A binder for this site on bacterial Fe2+ transport system protein A had to satisfy two kinds of chemistry at once. Nonpolar side chains from a helix and neighbouring strands offered surface to bury, but among them lay charged and polar groups, which are costly to cover without supplying a partner.

The target sequence: MAHAERQCDDCPALIDEECKVNGMVTLSSYRPGETGTIAQVCGNPEFRLRMMEMGFIRGTQVKVVKFAPLSDPIEFLIKGYHVTLRRDQANNIIMNQPEKAA

The starting binder, a nanobody: QVQLQESGGGTVQPGGSLKLSCSAAPETASRLQAMGWFRQAPGQEREFVAGINLYFGYTYYADSVKGRFTISRDNAMNAVYLQMNSVKAEDTAVYYCAADEISGPLDPERFYDYWGQGTQVTVSS

In silico complex, binder last:
């Protein structure tokens, strides 16, 4: 389970049977240039499998590269290649809190 | 279910050019983030040709077609094109359009959930 979470007033709540994400920091709250590590991937089983195949697994580093012109979708860099997710997809990706804040 | 339709296939002479098109129905096209082209010659496994990220425009090409083929998209993001230049006999194949609602690496076939029925390209030599 993720460690202490940073406050996120406008993070959307994500509902699925395997994860409760209220108050957690998700990848969708990150801005261009920010980097973090993945704590957990939530969502339906098909989404989780696809994300795992693309390297979105616990402990992996991901960086936000840029937003599309309407701020959705978002381009990420993971394991040396680019992945594009919509914000509602990125909300399923729970991020570890930065260690320096602890 | 997204429906993809290829067009533009046909016979072309070696060294010639051909342009393939692939379109998705407008009501479903906005969900797509990646599109690409694969091809299959008789007796061969289907292989990657070219792919494109529909929102950010980055592309990737199989080594065998680099410099000869160009993938592009229209502004409405509901169609992609494959401009085939300097074609060779080895380019003879059925060309399939593929698409997905997530864009990651563009070349693995397993990352594409939606497929067209294919269009034949024949390079007569």
């Amino acid at each position: 389970m993720a460690h202490a979470e940073r406050q996120c007033d406008d993070c959307p709540a994500l509902i699925d049977e395997e994860c409760k994400v209220n108050g957690m920091v998700t990848l969708s709250s990150y801005r261009p240039g920010e980097t973090g590590t993945i704590a957990q991937v939530c969502g339906n089983p098909e989404f989780r499998l696809r994300m795992m195949e693309m390297g979105f697994i616990r402990g992996t580093q991901v960086k936000v590269v840029k937003f599309a012109p309407l701020s959705d979708p978002i381009e990420f860099l993971i394991k040396g290649y680019h992945v594009t997710l919509r914000r509602d997809q990125a909300n399923n990706i729970i991020m570890n809190q930065p260690e320096k804040a602890a | 279910q997204v429906q993809l339709q290829e067009s533009g296939g046909g016979t072309v002479q070696p060294g010639g050019s051909l342009k393939l098109s692939c379109s998705a129905a407008p009501e479903t096209a906005s969900r797509l983030q990646a599109m690409g082209w694969f091809r299959q010659a008789p007796g061969q496994e289907r292989e990657f040709v070219a792919g494109i990220n529909l929102y950010f425009g980055y592309t990737y090409y199989a080594d065998s077609v680099k410099g000869r083929f160009t993938i592009s998209r229209d502004n409405a993001m509901n169609a992609v094109y494959l401009q085939m230049n300097s074609v060779k006999a080895e380019d003879t194949a059925v060309y399939y359009c593929a698409a997905d609602e997530i864009s990651g690496p563009l070349d693995p076939e397993r990352f594409y959930d939606y497929w067209g029925q294919g269009t034949q390209v024949t390079v007569s030599s």

Residues are numbered sequentially along each chain, not by an antibody scheme. Nothing was measured: every complex was a computed model, and every outcome came from assessing its interface.

At the start, the binder's CDR3 laid Ile102 and Phe111 against the target's helical face, while Asp100 and Asp113 formed salt bridges with target Arg50. In CDR2, Phe56 rested on the strands and loop around target Phe67 and Ile74, and CDR1 reached target Arg86 and Gln89. Each mutant was built on the incumbent, the best design so far, and compared with it.

The first mutant combined Asn53Tyr, Leu54Trp, Asp100Gln and Ser103Ala, and predicted binding improved. Binder Ala103 kept the serine's backbone hydrogen bond to target Thr84 and added packing against it. Tyr53 gave up the asparagine's hydrogen bond to Thr84 and only grazed that residue and His82, but binder Gln33 now bonded to Thr84. Binder Tyr55 also gained a hydrogen bond to target Arg86, and Ile102 gained packing on target Gln89. Position 54 had no lasting contact in either form. The Asp100 salt bridge was lost, as were backbone hydrogen bonds from binder Arg31 and Phe111. A snugger fit around Thr84 may have outweighed these losses, though no single mutation could be credited. All four were carried forward.

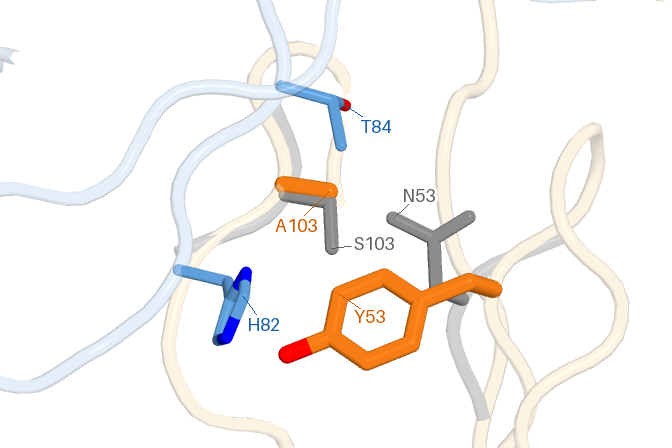
Ser103Ala and Asn53Tyr beside target His82 and Thr84, with old side chains gray, new ones orange and target residues blue. Throughout, dashed lines are the polar contacts of just the one model drawn; the description keeps to bonds found in a majority of the models.

With Ser30Arg, Gln33Leu, Phe56Pro and Tyr58Phe, predicted binding fell sharply, and the complex could not be modelled reliably. In the incumbent, Gln33 hydrogen-bonded to target Thr84 and Gln89, and Tyr58 to target Lys66, bonds that leucine and phenylalanine side chains cannot make. Phe56 covered a broad patch comprising target Lys66, Phe67, Ala68, Pro73, Ile74, Glu75 and Thr84, far more than proline could be expected to reach. Any of these losses could have mattered, and the incumbent stayed.

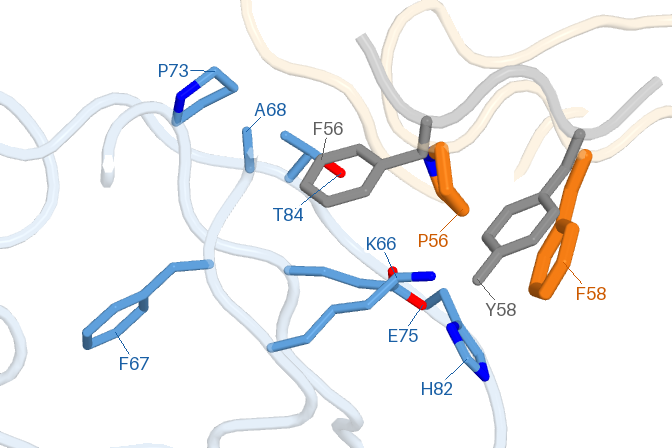
Phe56Pro and Tyr58Phe with target Lys66, Phe67, Ala68, Pro73, Glu75, His82 and Thr84.

Tyr58Glu, made alone, reduced predicted binding. The binder's tyrosine had hydrogen-bonded to target Lys66 and packed on Glu75. Glutamate formed a salt bridge with Lys66 but brought its negative charge close to Glu75. In this background the attraction apparently did not cover the repulsion and lost packing, and the mutation was not kept.

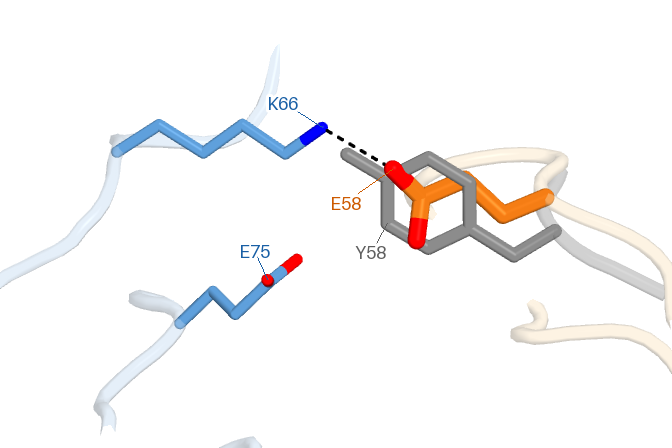
Tyr58Glu beside target Lys66 and Glu75.

Phe56Tyr caused a large reduction in predicted binding and left no dependable model of the complex. The only addition was a hydroxyl on the binder ring that covered the patch around target Phe67 and Ile74. That suggested a close fit, with no room or no partner for a polar group at the ring's tip. Phenylalanine was retained.

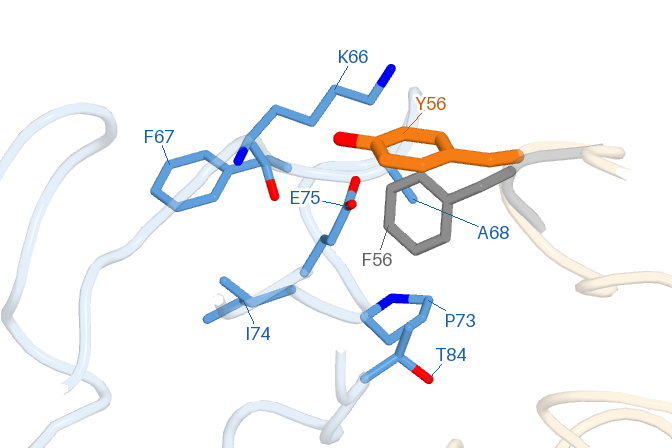
Phe56Tyr, laid onto the incumbent's pose, with target Lys66, Phe67, Ala68, Pro73, Ile74, Glu75 and Thr84.

Pairing Arg31Gly with Met35Arg improved predicted binding. Binder position 31 only brushed target Arg86 before and after, position 35 made no persistent contact, and binder Ser30 lost its backbone hydrogen bond to Arg86. The contacts therefore did not explain the gain. Removing a positive charge near Arg86 or altering the shape of CDR1 might have helped. Both mutations entered the incumbent.

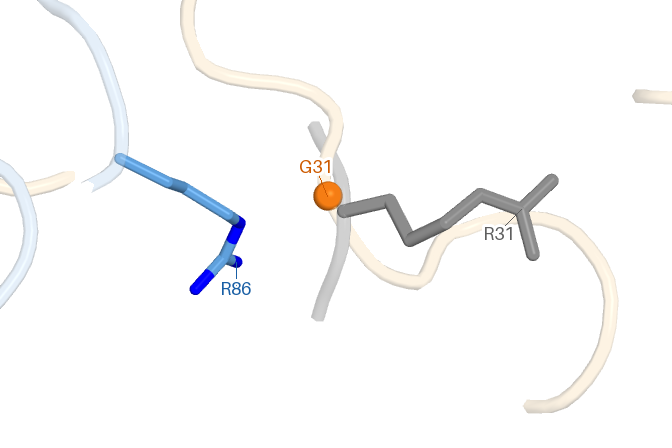
Arg31Gly near target Arg86.

The next mutant carried Tyr53His, Phe56Tyr, Phe111Tyr and Asp113Glu, and its predicted binding was greatly reduced, with no trustworthy placement on the target. In the incumbent, Tyr53 now packed on target His82 and hydrogen-bonded to its backbone. Phe111 lay against target Arg50, Glu53 and Met54, and Asp113 paired with Arg50. The substitutions were chemically mild, but Phe56Tyr had already been enough for such a loss, so little could be learned about the other three. None was kept.

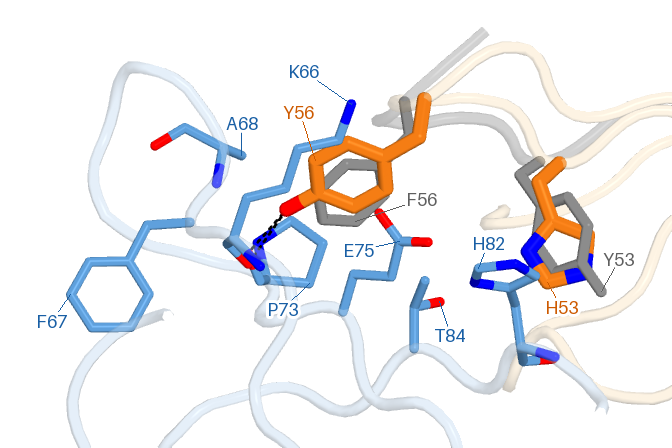
Phe56Tyr and Tyr53His with target Lys66, Phe67, Ala68, Pro73, Glu75, His82 and Thr84.

Tyr53Phe, Tyr55Thr, Ala103Ser and Gly104Tyr together reduced predicted binding steeply and left the binding mode unresolved. The set removed the hydroxyl from binder Tyr53, the likely donor to the target's His82 backbone, and the Tyr55 ring that rested on target Pro73. It also put a large ring at Gly104, which lay just within reach of target Met54, His82 and Val83. Crowding there was plausible but untested in isolation. The incumbent stood.

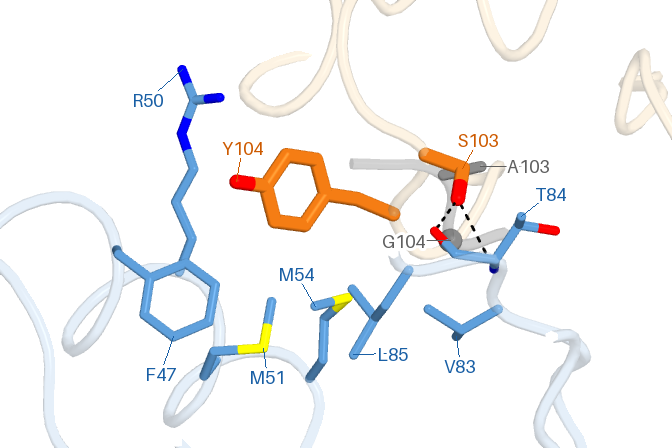
Ala103Ser and Gly104Tyr with target Phe47, Arg50, Met51, Met54, Val83, Thr84 and Leu85.

For Ile102Leu, Gly104Leu, Phe111Thr and Asp113Tyr, predicted binding was again much reduced, and no credible complex emerged. Binder Ile102 had nestled among target Phe47, Met51, Met54, Leu85 and Gln89, a mostly nonpolar cluster that leucine, with its different branching, might fill less well. The mutant also added bulk at position 104, shrank Phe111 and removed the acid that paired with target Arg50. With so much of CDR3 altered, the cause could not be assigned, and the set was dropped.

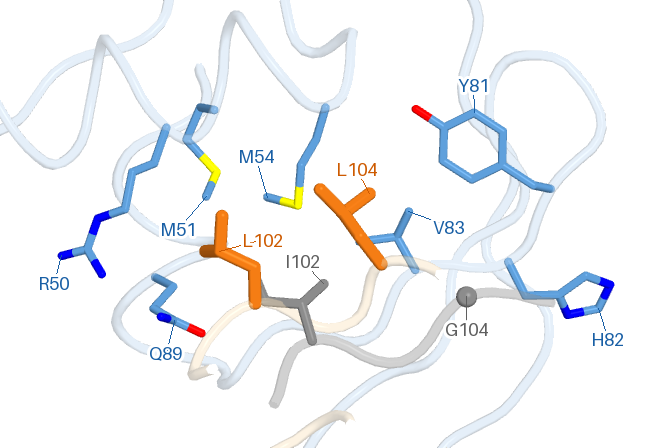
Ile102Leu and Gly104Leu with target Arg50, Met51, Met54, Tyr81, His82, Val83 and Gln89.

Tyr58Glu was then made in the incumbent carrying Gly31 and Arg35, and predicted binding improved. Here the binder's tyrosine had hydrogen-bonded to both target Lys66 and Glu75 and packed on the latter. As before, glutamate formed a salt bridge with Lys66 while sitting close to the like charge of Glu75. These contacts did not explain the reversal. Attraction and repulsion may have been so closely balanced that changes elsewhere in the binder could tip the result. This time Glu58 was carried forward.

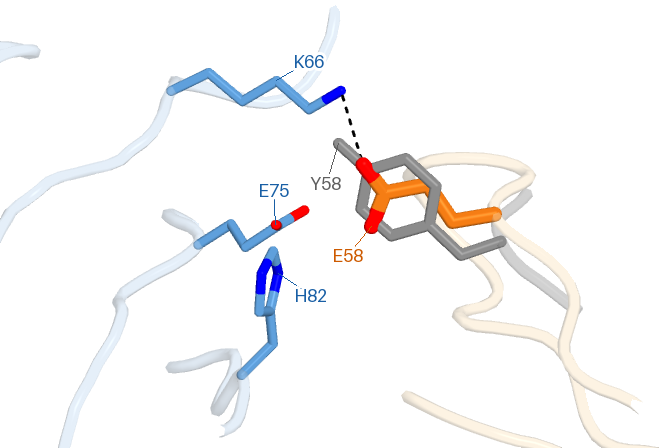
Tyr58Glu with target Lys66, Glu75 and His82.

Phe111Pro reduced predicted binding by a wide margin. The binder's phenylalanine had packed on Glu53 and Met54 of the target helix, whereas proline held no lasting contact. A hydrogen bond gained between binder Tyr55 and target Arg86 did not compensate. The ring probably mattered as cover for the methionine, although proline could also have distorted CDR3. Phe111 stayed.

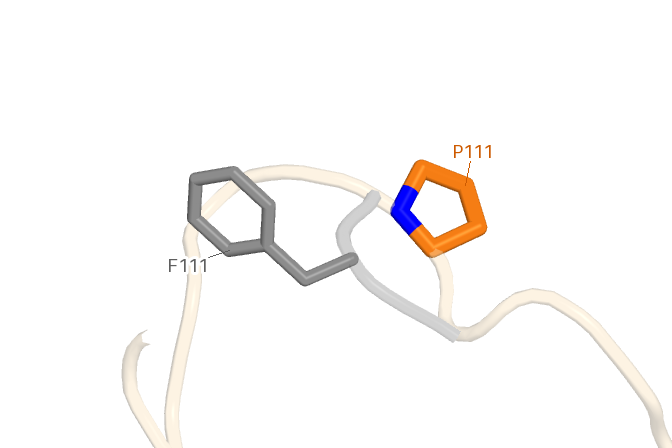
Phe111Pro, with the old binder laid onto the new pose and no target residue near enough to draw.

Ser30Gly left predicted binding essentially unchanged. In the incumbent, the backbone of binder Ser30 was again hydrogen-bonded to target Arg86, and glycine made only glancing contact there. Neither that bond nor the serine side chain seemed to contribute much. The incumbent kept its serine.

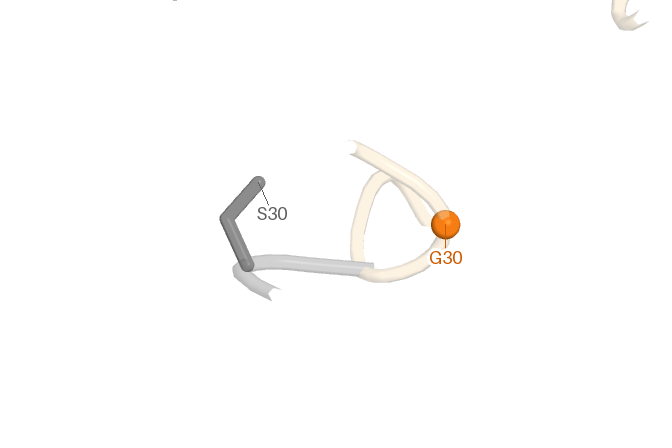
Ser30Gly, with the old binder laid onto the new pose and no target residue within drawing range.

Combining Gly104Asp with Phe111Ile brought a severe reduction in predicted binding, and the binder could not be placed with any certainty. Aspartate introduced a charge where the glycine had lain near target Met54 and Val83, nonpolar side chains that could not neutralize it. Isoleucine preserved the greasy character of position 111 but lacked the flat ring that had covered Glu53 and Met54. Either could have been responsible, and neither was adopted.

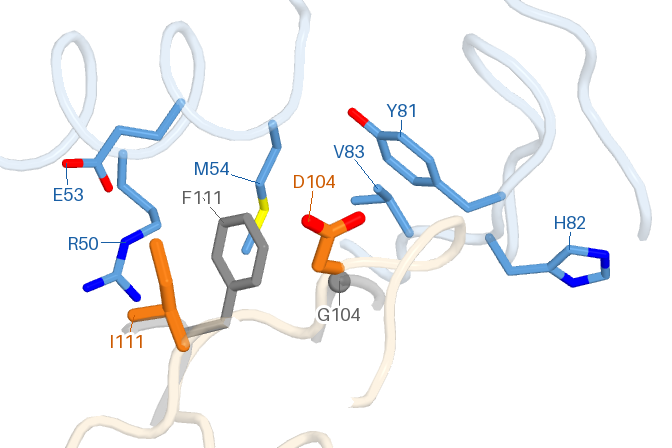
Phe111Ile and Gly104Asp, laid onto the incumbent's pose, with target Arg50, Glu53, Met54, Tyr81, His82 and Val83.

Under Ser30Thr and Phe56Val, predicted binding dropped markedly. Binder Val56 still touched target Lys66, Ala68 and Glu75 but no longer reached Phe67, Pro73, Ile74 or Thr84. Thr30 lost the backbone bond to target Arg86, and binder Ile102 lost its packing on target Leu85. Since Ser30Gly had been neutral, the underfilled patch at position 56 was the likelier cause. The pair was discarded.

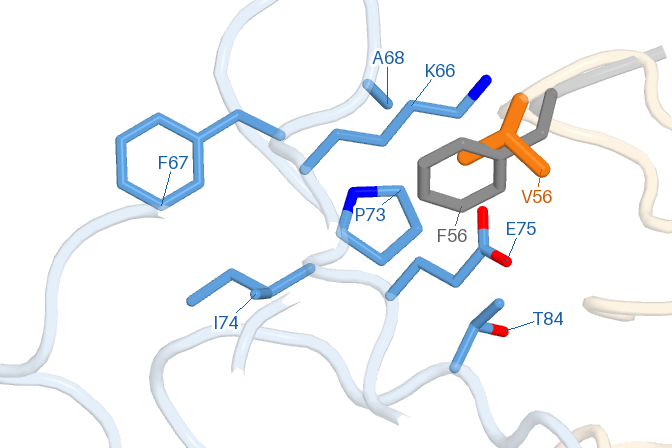
Phe56Val with target Lys66, Phe67, Ala68, Pro73, Ile74, Glu75 and Thr84.

Tyr55Leu with Phe56Trp greatly reduced predicted binding and yielded no reliable complex. Both binder rings had packed on target Pro73, and aromatic faces are good partners for proline. Leucine removed one such face, while tryptophan may have been too large for the space that phenylalanine occupied. The two effects could not be separated, and the incumbent remained.

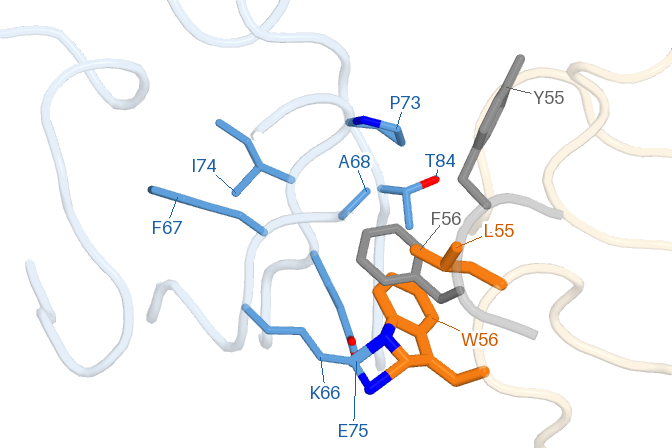
Phe56Trp and Tyr55Leu with target Lys66, Phe67, Ala68, Pro73, Ile74, Glu75 and Thr84.

Another mutant joined Ala29Leu, Phe56Pro, Gly104Tyr and Arg110Tyr; predicted binding was heavily reduced, and its position on the target was uncertain. Binder Ala29 and Arg110 had only skimmed target Arg86 and Arg50, respectively, so they had little contact to lose. Suspicion fell more naturally on removing the Phe56 ring and enlarging Gly104, each of which had appeared in an earlier unfavorable set. Nothing was carried forward.

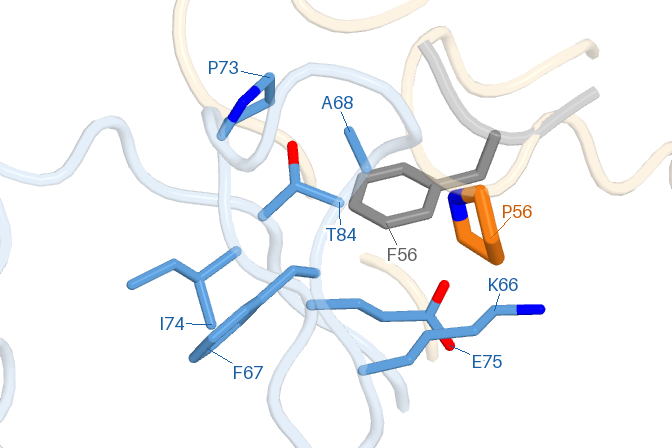
Phe56Pro, laid onto the incumbent's pose, with target Lys66, Phe67, Ala68, Pro73, Ile74, Glu75 and Thr84.

Gly31Leu and Tyr53Ser produced a large fall in predicted binding. Binder position 31 remained at the fringe of target Arg86. Tyr53 had packed on target His82 and Thr84 and bonded to the His82 backbone, whereas the short serine held no contact. Nearby, binder Gln33 exchanged its hydrogen bond to Thr84 for packing, Ile102 lost target Gln89, and Glu58 gained a hydrogen bond to His82. The contacts pointed mainly to the missing tyrosine, though an effect of leucine on CDR1 could not be excluded. Both were rejected.

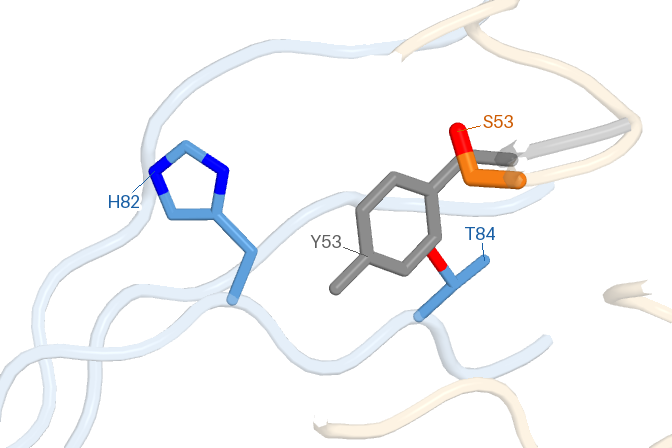
Tyr53Ser beside target His82 and Thr84.

With Gln33Lys, Tyr53Arg, Phe56Leu and Ile102Phe, predicted binding was strongly reduced, and modelling settled on no convincing complex. Binder Gln33 had bonded to target Thr84 and Gln89 and packed on Leu85; lysine, unlike an amide, can only donate hydrogen bonds. The other mutations replaced the rings over His82 and the Phe67 patch and put a bulkier residue into the cluster around Met51. The damage could have arisen in any of the three CDRs, and the incumbent was retained.

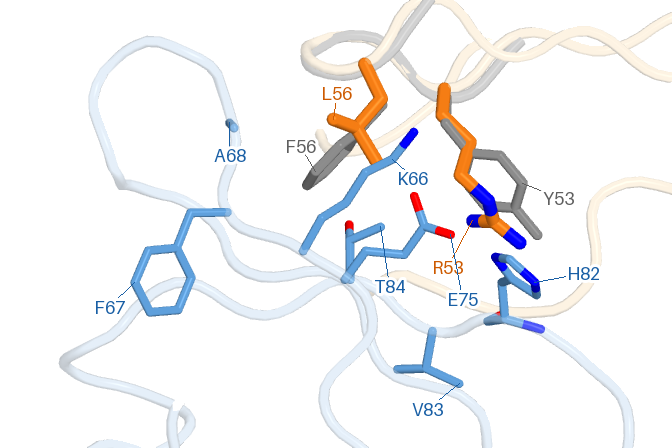
Phe56Leu and Tyr53Arg, laid onto the incumbent's pose, with target Lys66, Phe67, Ala68, Glu75, His82, Val83 and Thr84.

The best design overall carried Arg31Gly, Met35Arg, Asn53Tyr, Leu54Trp, Tyr58Glu, Asp100Gln and Ser103Ala. Its predicted binding was greatly improved over the start, and its interface was modelled with confidence.

Its sequence: QVQLQESGGGTVQPGGSLKLSCSAAPETASGLQARGWFRQAPGQEREFVAGIYWYFGETYYADSVKGRFTISRDNAMNAVYLQMNSVKAEDTAVYYCAAQEIAGPLDPERFYDYWGQGTQVTVSS

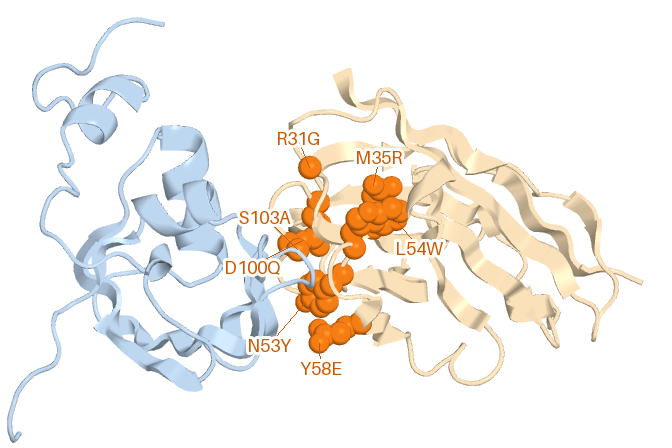
The whole final complex, with the target pale blue, the binder pale orange and side chains that differ from the start as orange spheres.

The predictions favored a binder that covered both of the target's nonpolar regions and met the strand around Thr84 with hydrogen bonds. The firmest evidence, from single mutations, supported phenylalanine at binder position 56, over target Phe67, Pro73 and Ile74, and at position 111, over Glu53 and Met54. Contacts and combined mutants also supported isoleucine at 102 for the cluster around Phe47, Met51 and Leu85, and tyrosine at 53 and 55 for His82 and Pro73. Along the strand, the preferred arrangement was an amide at 33 bonding to Thr84 and Gln89, with a small residue at 103 whose backbone paired with Thr84.

Among charges, the best model kept Asp113 opposite target Arg50, while the Asp100 salt bridge appeared dispensable. Glutamate at 58 could pair with Lys66, but with Glu75 so close, its predicted benefit depended on the rest of the binder. The predictions argued against adding even a hydroxyl to Phe56, against proline at 111 and, less directly, against shrinking Tyr53 or placing bulk or charge at Gly104.